# Side-chain replacements in a minibinder against YcdX

The target was the putative phosphatase YcdX, possibly represented by a single domain.

Target sequence: MKILADTHTHCIASGHAYSTIQENIRAAAEKGLEFIALTDHAPAMKNTTSHAYFANLHVIDDALFGVRVLKGVELNITDFDGNIDLDEQLLSKLDISIASLHIPCIAPGTERENTRACIGAMENPWVDILGHPGDPRYPLDYEEIFNAARRTGTLLEINNASLVPGGFRAGSDENIKRILRMAMKEDAPVVVGSDAHFYTGIGDIYYVERLMEEVGFPDELVLNTNPESLLCALKRNKGEKRDENPLL

Starting 67-residue binder: MSALEQARELVRRLGSRMSPEDRDRLLSEMRDADDNDDPAKGARTFVRFFRKFATDDDDWPLLLRLI

Structure prediction before any mutation:
């Protein structure tokens, strides 16, 4: 599988990532990506970004080294109602958003509580992607998650960092296979992300590829293989015609 | 990393702030999470003890890489 887009990346603004924005964009160019999304952690995670960081992303070029640069965020889900940590005023000005469960921002609840948190976030019209579902520290009802993602137009992310052996989301592979099997059955597209915290990891989906090969998941259902299809599939871009939106 | 390994790291970093009873409870709960293959319980126990004993100076991002 050859991806042409990476929708989940971190730079030094995320506090525990070690590359500049420029280094990440250059790495995307060297990997032959057509676009990269800048998706640093939103402010509820301590020692990361501020609201001002996202308010001023427009100063970054929309393209660099032949790569389109999408201005985005990885939002933190902060409670079991699915509230997130940036408001519509900022989110509506971005190109792309991910919403994720993270240990420092919301302690794991019951399966019902965690599922409600994710669905609540997916109900937000400015949340495009549910980040790294499958983490066994947050038990989820995967059928309900999949059905809610379809109903709300939210994309489910297959996250490469979740599949790294011995990594901090170890055990995600069985839950991700459940997601992939439901997506295959319903002919539903997914998005993939590197979740890179250093520029050498940009566009790296090695473990995602191995898992997709194991289940026989078709490349055609991976939106990252077709950047135009990916951009059109983002919830915020639905209902727009291509000739009315210069980004499409 | 197992829940018990995470508990040992919490004791190493924050243990001077814990009573012997708190340390024993932490280790017991984390052993139970491992024995039952319950990573959610392990994560909830970690957060509860971290929040009880950590101060604003403690490095959440570093500890995240250990859990």
């Amino acid at each position: 599988m050859k991806i042409l887009a990476d929708t989940h990346t971190h730079c030094i603004a995320s506090g525990h990532a070690y590359s500049t924005i420029q280094e990440n964009i250059r790495a995307a160019a060297e990997k032959g990506l057509e676009f990269i999304a800048l998706t640093d952690h939103a402010p509820a995670m301590k020692n990361t970004t501020s609201h001002a960081y996202f308010a001023n992303l427009h100063v970054i070029d929309d393209a660099l080294f032949g790569v389109r640069v999408l201005k985005g965020v990885e939002l933190n889900i902060t409670d079991f109602d699915g509230n997130i940590d940036l408001d519509e005023q900022l989110l509506s000005k971005l190109d792309i958003s991910i919403a994720s469960l993270h240990i420092p921002c919301i302690a794991p609840g019951t399966e019902r509580e965690n599922t409600r948190a994710c669905i609540g976030a997916m109900e937000n019209p400015w949340v495009d992607i549910l980040g790294h579902p499958g983490d066994p520290r947050y038990p989820l009802d995967y059928e309900e998650i999949f059905n809610a993602a379809r109903r709300t137009g939210t994309l489910l992310e297959i996250n490469n960092a979740s599949l790294v052996p011995g990594g901090f989301r170890a055990g995600s592979d069985e839950n991700i296979k459940r997601i992939l099997r439901m997506a295959m059955k319903e002919d539903a597209p997914v998005v993939v992300g590197s979740d890179a915290h250093f520029y050498t990891g940009i566009g790296d989906i090695y473990y995602v590829e191995r898992l997709m090969e194991e289940v026989g998941f078709p490349d055609e259902l991976v939106l990252n293989t077709n950047p135009e299809s990916l951009l059109c599939a983002l919830k915020r871009n639905k209902g727009e015609k291509r000739d009315e939106n210069p980004l499409l | 990393m197992s829940a018990l390994e995470q508990a040992r790291e919490l004791v190493r970093r924050l243990g001077s702030r814990m009573s012997p009873e708190d340390r024993d409870r932490l280790l017991s709960e984390m052993r139970d999470a491992d024995d039952n293959d319950d990573p959610a319980k392990g994560a909830r126990t970690f957060v509860r003890f971290f929040r009880k004993f950590a101060t604003d100076d403690d490095d959440w991002p570093l500890l995240l890489r250990l859990i």

The site was formed mostly by target loops, including His16, Lys46, Ala107 to Gly109, Pro136, Arg137 and Pro139, together with the helical Ile103 and Pro104. The binder approached it mainly through helices 3 and 4. All structures and outcomes were computed predictions, untested by experiment. Each design was built on and compared with the incumbent, the best binder up to that point.

## p.Asp56Glu

When p.Asp56Glu was modeled, the stability of the complex was essentially unaffected. The binder's loop residue Asp56 had formed a salt bridge with target Lys46, whereas the longer glutamate made a backbone hydrogen bond to it. Binder Pro61 moved from target His16 to Pro104. These exchanges apparently balanced, and the starting binder remained the incumbent.

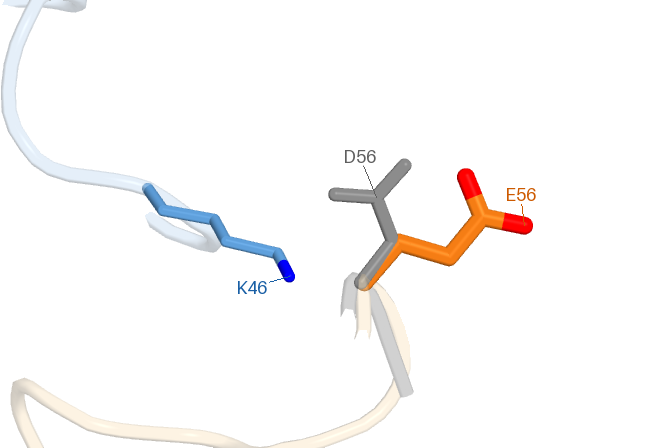
The p.Asp56Glu replacement near Lys46, with the old side chain gray, the new one orange and the target residue blue. These views use one predicted model apiece and draw its polar contacts as dashes; the text counts only contacts that most of the models share.

## p.Arg65Pro

The p.Arg65Pro variant was predicted to bind far more strongly than the incumbent. In helix 4, Arg65 had rested against target His16, while proline only grazed Phe168. The binder resettled: its Asp57 and Trp60 engaged target Lys46, and its Leu63 met Pro104. Trp60 left target Ile103, Pro61 left His16, and Leu64 left Pro104. Proline restricts the backbone, so the benefit may have come from reseating the helix end. This design became the incumbent.

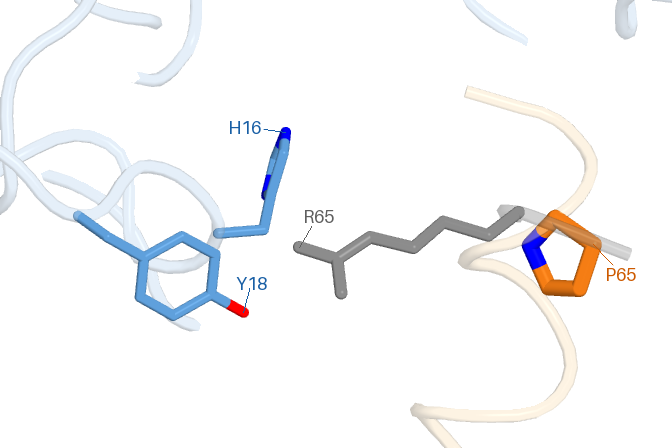
The p.Arg65Pro replacement with target His16 and Tyr18.

## p.Leu64Ile

Compared with the incumbent, p.Leu64Ile produced equivalent predicted binding. Both isomers lay against target His16 from helix 4, and binder Ile67 gained contact with His16 and Met45. Position 64 seemed to tolerate different branching at the same size and hydrophobicity. Leucine was retained.

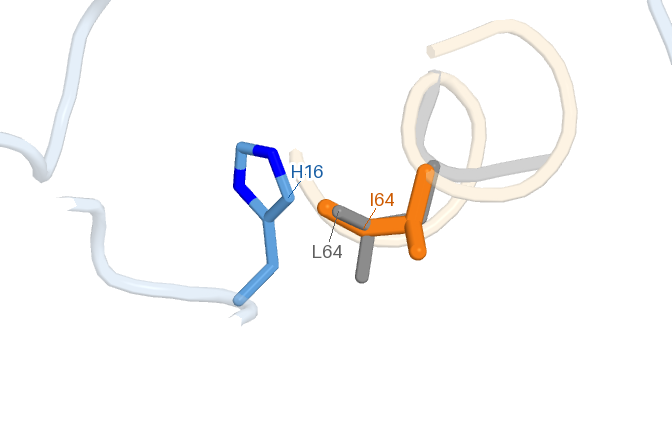
The p.Leu64Ile replacement beside target His16.

## p.Asp37Gly/p.Pro61Val/p.Leu63Tyr

The binder bearing p.Asp37Gly/p.Pro61Val/p.Leu63Tyr outperformed the incumbent in the predictions. Neither loop position 37 nor helix 4 position 61 touched the target consistently, before or after. Also in helix 4, Leu63 had contacted target Pro104, and tyrosine covered Ile103 as well, while binder Leu66 lost Ile103. A broad ring plausibly suited this nonpolar patch, although no replacement could be credited individually. All three entered the new incumbent.

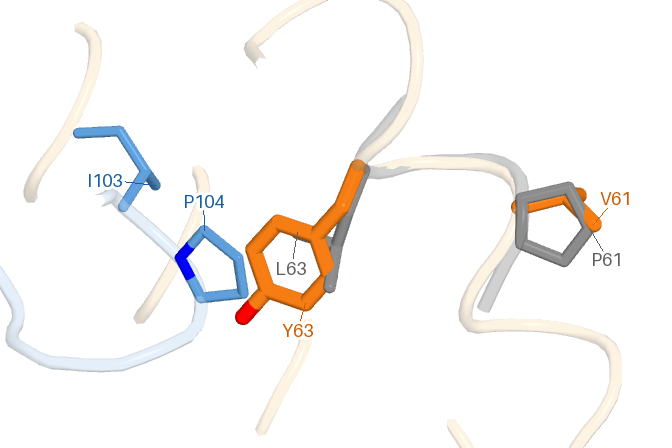
The p.Leu63Tyr and p.Pro61Val replacements with target Ile103 and Pro104.

## p.Val47Met/p.Pro65Tyr/p.Leu66Gln

Swapped into the incumbent, p.Val47Met/p.Pro65Tyr/p.Leu66Gln severely impaired predicted binding. Position 47 in helix 3 exchanged target Ala107 for Ile103, and Tyr65 merely brushed Arg137 and Phe168. Gln66 kept the backbone hydrogen bond to Arg137, bonded to it further and touched Ile103. The binder shifted, with its Asp56 replacing Asp57 at target Lys46 and its Trp60 leaving Met45 and Lys46. Loss of the proline may have contributed. The design was discarded.

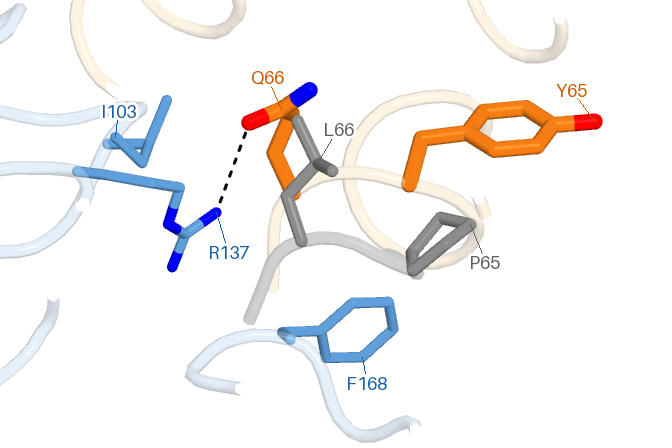
The p.Leu66Gln and p.Pro65Tyr replacements with target Ile103, Arg137 and Phe168.

## p.Ile67Trp

According to the model, p.Ile67Trp probably bound much more weakly. The binder's C-terminal Ile67 had nestled against target His16, Met45 and Pro104. Tryptophan kept these neighbors and reached Phe168, but binder Trp60 lost Met45. The indole may have been too bulky to share this surface, and isoleucine stayed.

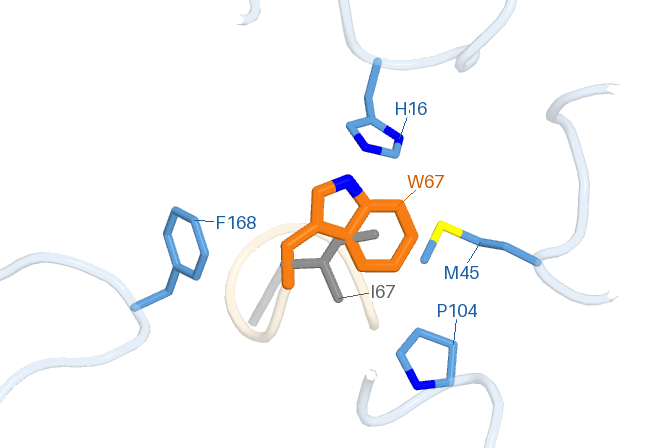
The p.Ile67Trp replacement with target His16, Met45, Pro104 and Phe168.

## p.Leu64Lys

Modeling p.Leu64Lys greatly destabilized the complex. Lysine lay against target His16 as leucine had, so the contacts did not explain the loss. Since isoleucine had been tolerated, a likely cost was placing a charge where a nonpolar group was preferred. The incumbent was kept.

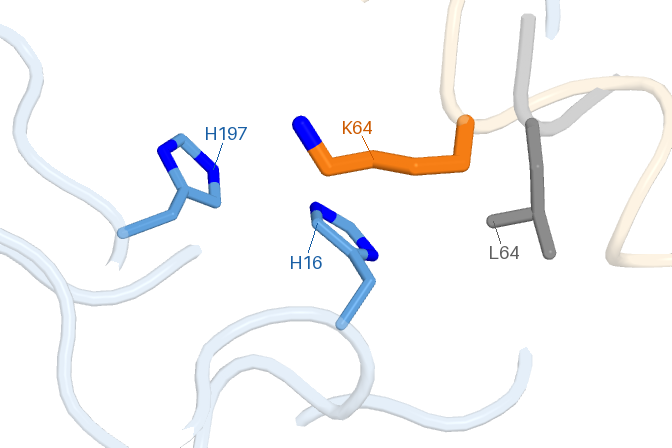
The p.Leu64Lys replacement with target His16 and His197.

## p.Leu66Ala

The p.Leu66Ala variant appeared in the model to bind far less strongly than the incumbent. Both residues made the backbone hydrogen bond from helix 4 to target Arg137, leaving no explanation in the contacts. The leucine side chain may have supported the binder's own structure near the interface, and it was retained.

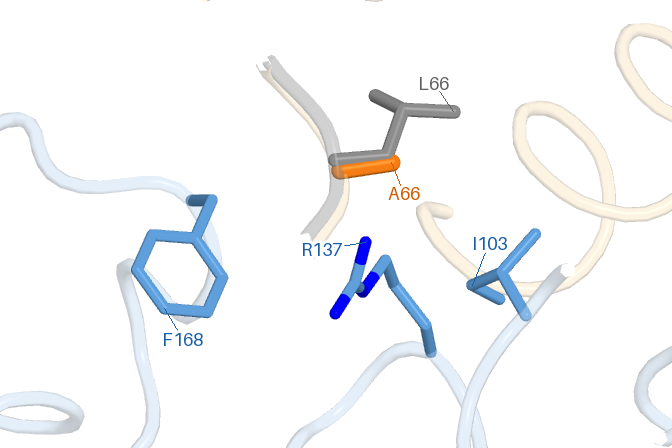
The p.Leu66Ala replacement with target Ile103, Arg137 and Phe168.

## p.Pro39Ala/p.Ala40Ser/p.Arg44Ile

Relative to the incumbent, p.Pro39Ala/p.Ala40Ser/p.Arg44Ile gave much looser predicted binding. In helix 3, Ala39 still met target Pro136 and Arg137, and Ser40 still met Arg137 and Pro139. Ile44 touched Pro108 but could not reproduce arginine's hydrogen bond to the Gly109 backbone. The binder moved, its Asp57 leaving target Lys46 and its Trp60 leaving Met45 and Lys46. The missing hydrogen bond was one possible cause, and none of the replacements was adopted.

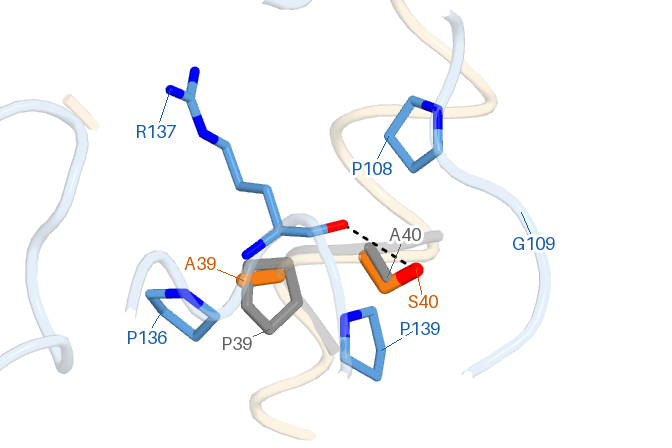
The p.Ala40Ser and p.Pro39Ala replacements with target Pro108, Gly109, Pro136, Arg137 and Pro139.

## p.Ile67Glu

The binder bearing p.Ile67Glu underperformed the incumbent by a wide predicted margin. Glutamate abandoned target His16, Met45 and Pro104 and only skimmed Phe168, suggesting that a carboxylate suited this largely nonpolar surface poorly. In the altered arrangement, binder Asp59 and Tyr63 bonded to target Lys46, while Asp57 lost that residue and Trp60 lost both it and Met45. The incumbent stood.

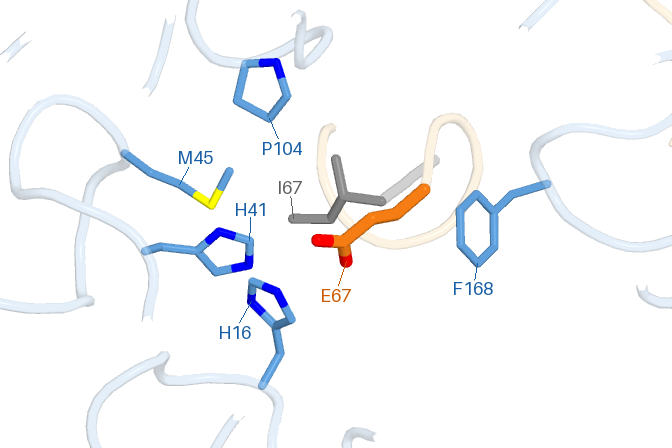
The p.Ile67Glu replacement with target His16, His41, Met45, Pro104 and Phe168.

## p.Ala40Glu/p.Tyr63Met/p.Ile67Val

Introducing p.Ala40Glu/p.Tyr63Met/p.Ile67Val sharply impaired modeled binding. Glu40 kept target Pro139 but lost Arg137, forming no salt bridge with it. Met63 kept Pro104 but ceded Ile103 to binder Leu66. Val67 kept Met45 and Pro104 and gained a backbone hydrogen bond to Arg169, but lost His16. Reduced coverage at each position may have added up, and the design was set aside.

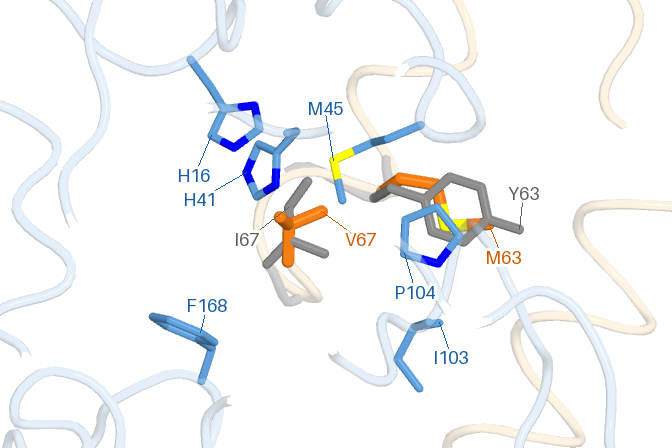
The p.Ile67Val and p.Tyr63Met replacements with target His16, His41, Met45, Ile103, Pro104 and Phe168.

## p.Ala43Leu/p.Val47Tyr/p.Leu64Trp

The p.Ala43Leu/p.Val47Tyr/p.Leu64Trp variant probably bound far more weakly, according to the predictions. Binder Ala43 had lain against target Pro108 and Arg137, Val47 against Ala107, and Leu64 against His16. The variant could not be placed reliably, so its contacts were unknown. Every replacement added bulk, making crowding a reasonable inference. The incumbent was unchanged.

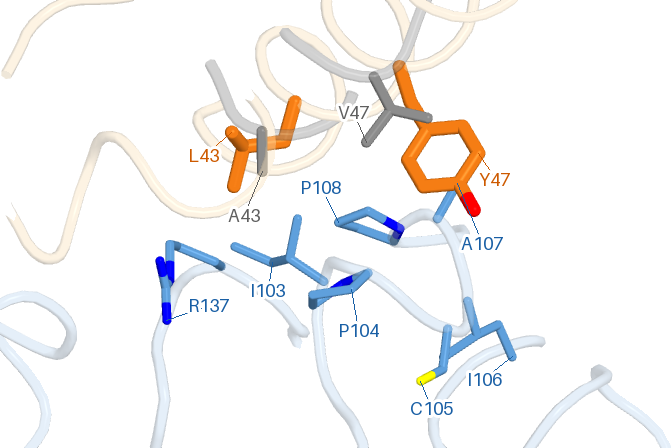
The p.Val47Tyr and p.Ala43Leu replacements with target Ile103 through Pro108 and Arg137.

## p.Ala40Val/p.Pro65His/p.Ile67Val

When p.Ala40Val/p.Pro65His/p.Ile67Val was modeled, the complex was strongly destabilized. No dependable binding geometry emerged. The replacements enlarged the alanine facing target Arg137 and Pro139, removed the proline near Phe168, and shortened the side chain at His16, Met45 and Pro104. Any of these could have mattered, and none was kept.

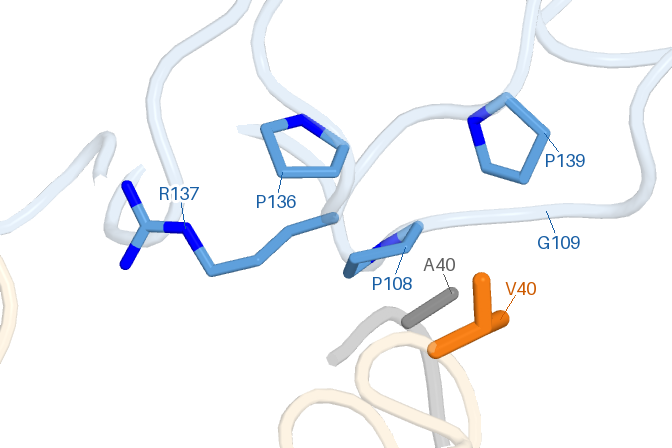
The p.Ala40Val replacement with target Pro108, Gly109, Pro136, Arg137 and Pro139.

## p.Ile67Tyr

The p.Ile67Tyr variant seemed, by prediction, to bind much less strongly than the incumbent. Tyrosine left target His16, Met45 and Pro104, making only glancing contact with Phe168. The binder was displaced, breaking the salt bridge from its Asp57 to target Lys46 and drawing its Trp60 off Met45 and Lys46. As with tryptophan, the ring apparently fitted less well than isoleucine, which was retained.

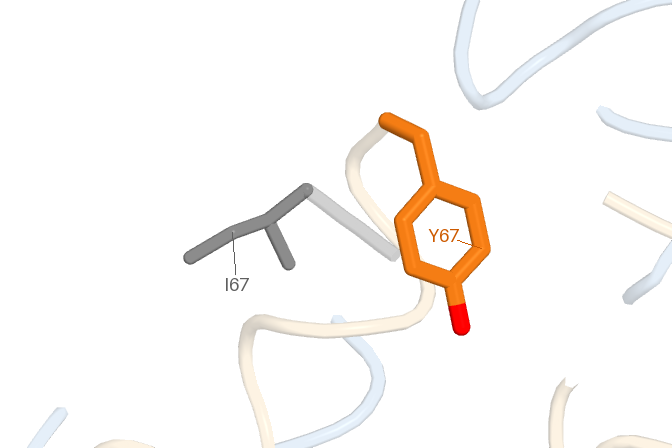
The p.Ile67Tyr replacement, with the old binder laid onto the new pose and no target residue near enough to draw.

## p.Val47Ile/p.Asp57Thr/p.Leu66Glu

Against the incumbent, p.Val47Ile/p.Asp57Thr/p.Leu66Glu produced far looser computed binding. Ile47 added target Ile103 to Ala107, and Glu66 traded the backbone hydrogen bond to Arg137 for a salt bridge while touching Ile103 and Pro104. Neutral Thr57, in helix 4, lost target Lys46, which paired with binder Asp59 instead. Binder Leu62 and Tyr63 gained contacts, but Trp60 lost target Met45, Lys46 and Pro104. The new interactions apparently did not compensate, and the design was dropped.

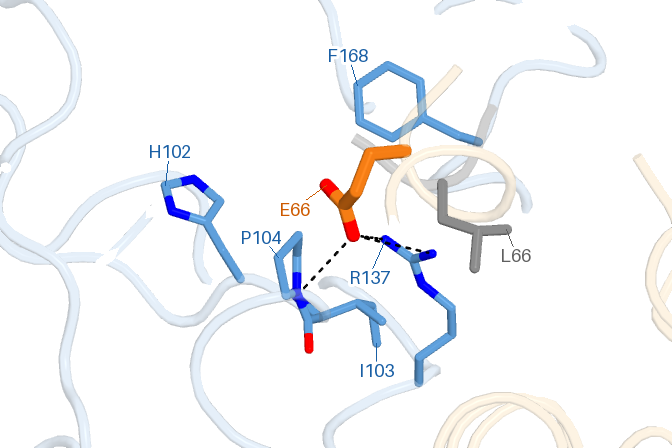
The p.Leu66Glu replacement with target His102, Ile103, Pro104, Arg137 and Phe168.

## p.Arg44Lys/p.Tyr63Ala/p.Ile67Phe

The binder bearing p.Arg44Lys/p.Tyr63Ala/p.Ile67Phe fell far below the incumbent in predicted binding. Its position on the target was too uncertain to assign contacts. The replacements altered the hydrogen-bond donor to target Gly109, removed the ring over Ile103 and Pro104, and put an aromatic group at the terminus. Their effects could not be separated, and the incumbent remained.

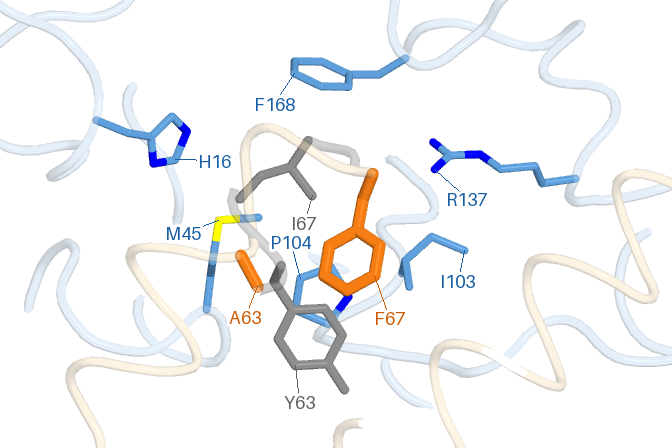
The p.Ile67Phe and p.Tyr63Ala replacements with target His16, Met45, Ile103, Pro104, Arg137 and Phe168.

## The resulting binder and the preferences of the site

The best design was p.Asp37Gly/p.Pro61Val/p.Leu63Tyr/p.Arg65Pro, which had a confidently modeled interface and was predicted to bind far better than the starting binder.

Final sequence: MSALEQARELVRRLGSRMSPEDRDRLLSEMRDADDNGDPAKGARTFVRFFRKFATDDDDWVLYLPLI

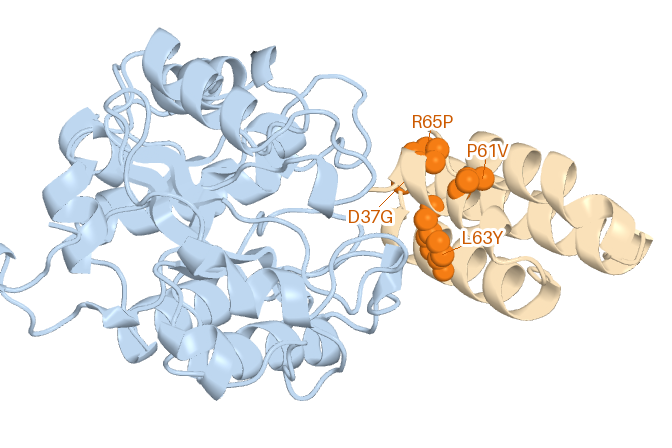
The final complex, with the target pale blue, the binder pale orange and side chains differing from the start as orange spheres.

The predictions favored proline at binder position 65, apparently for its backbone effect, and aliphatic side chains around it: leucine or isoleucine at 64 against target His16, leucine at 66, whose backbone bonded to Arg137, and isoleucine at 67 against His16, Met45 and Pro104. The favored arrangement also placed binder Tyr63 over target Ile103 and Pro104, Trp60 against Met45, Lys46 and Pro104, and acidic Asp57 at Lys46. In helix 3, compact Pro39, Ala40, Ala43 and Val47 lay along the target's proline-containing loops, with Arg44 bonding to the Gly109 backbone. The individual importance of these helix 3 residues, and of Asp57, Trp60 and Tyr63, was not isolated.

The predictions disfavored lysine at 64, truncation at 66, and glutamate or large aromatic rings at 67. Added contacts did not by themselves improve predicted binding, and every design that drew binder Trp60 away from target Met45 fared much worse.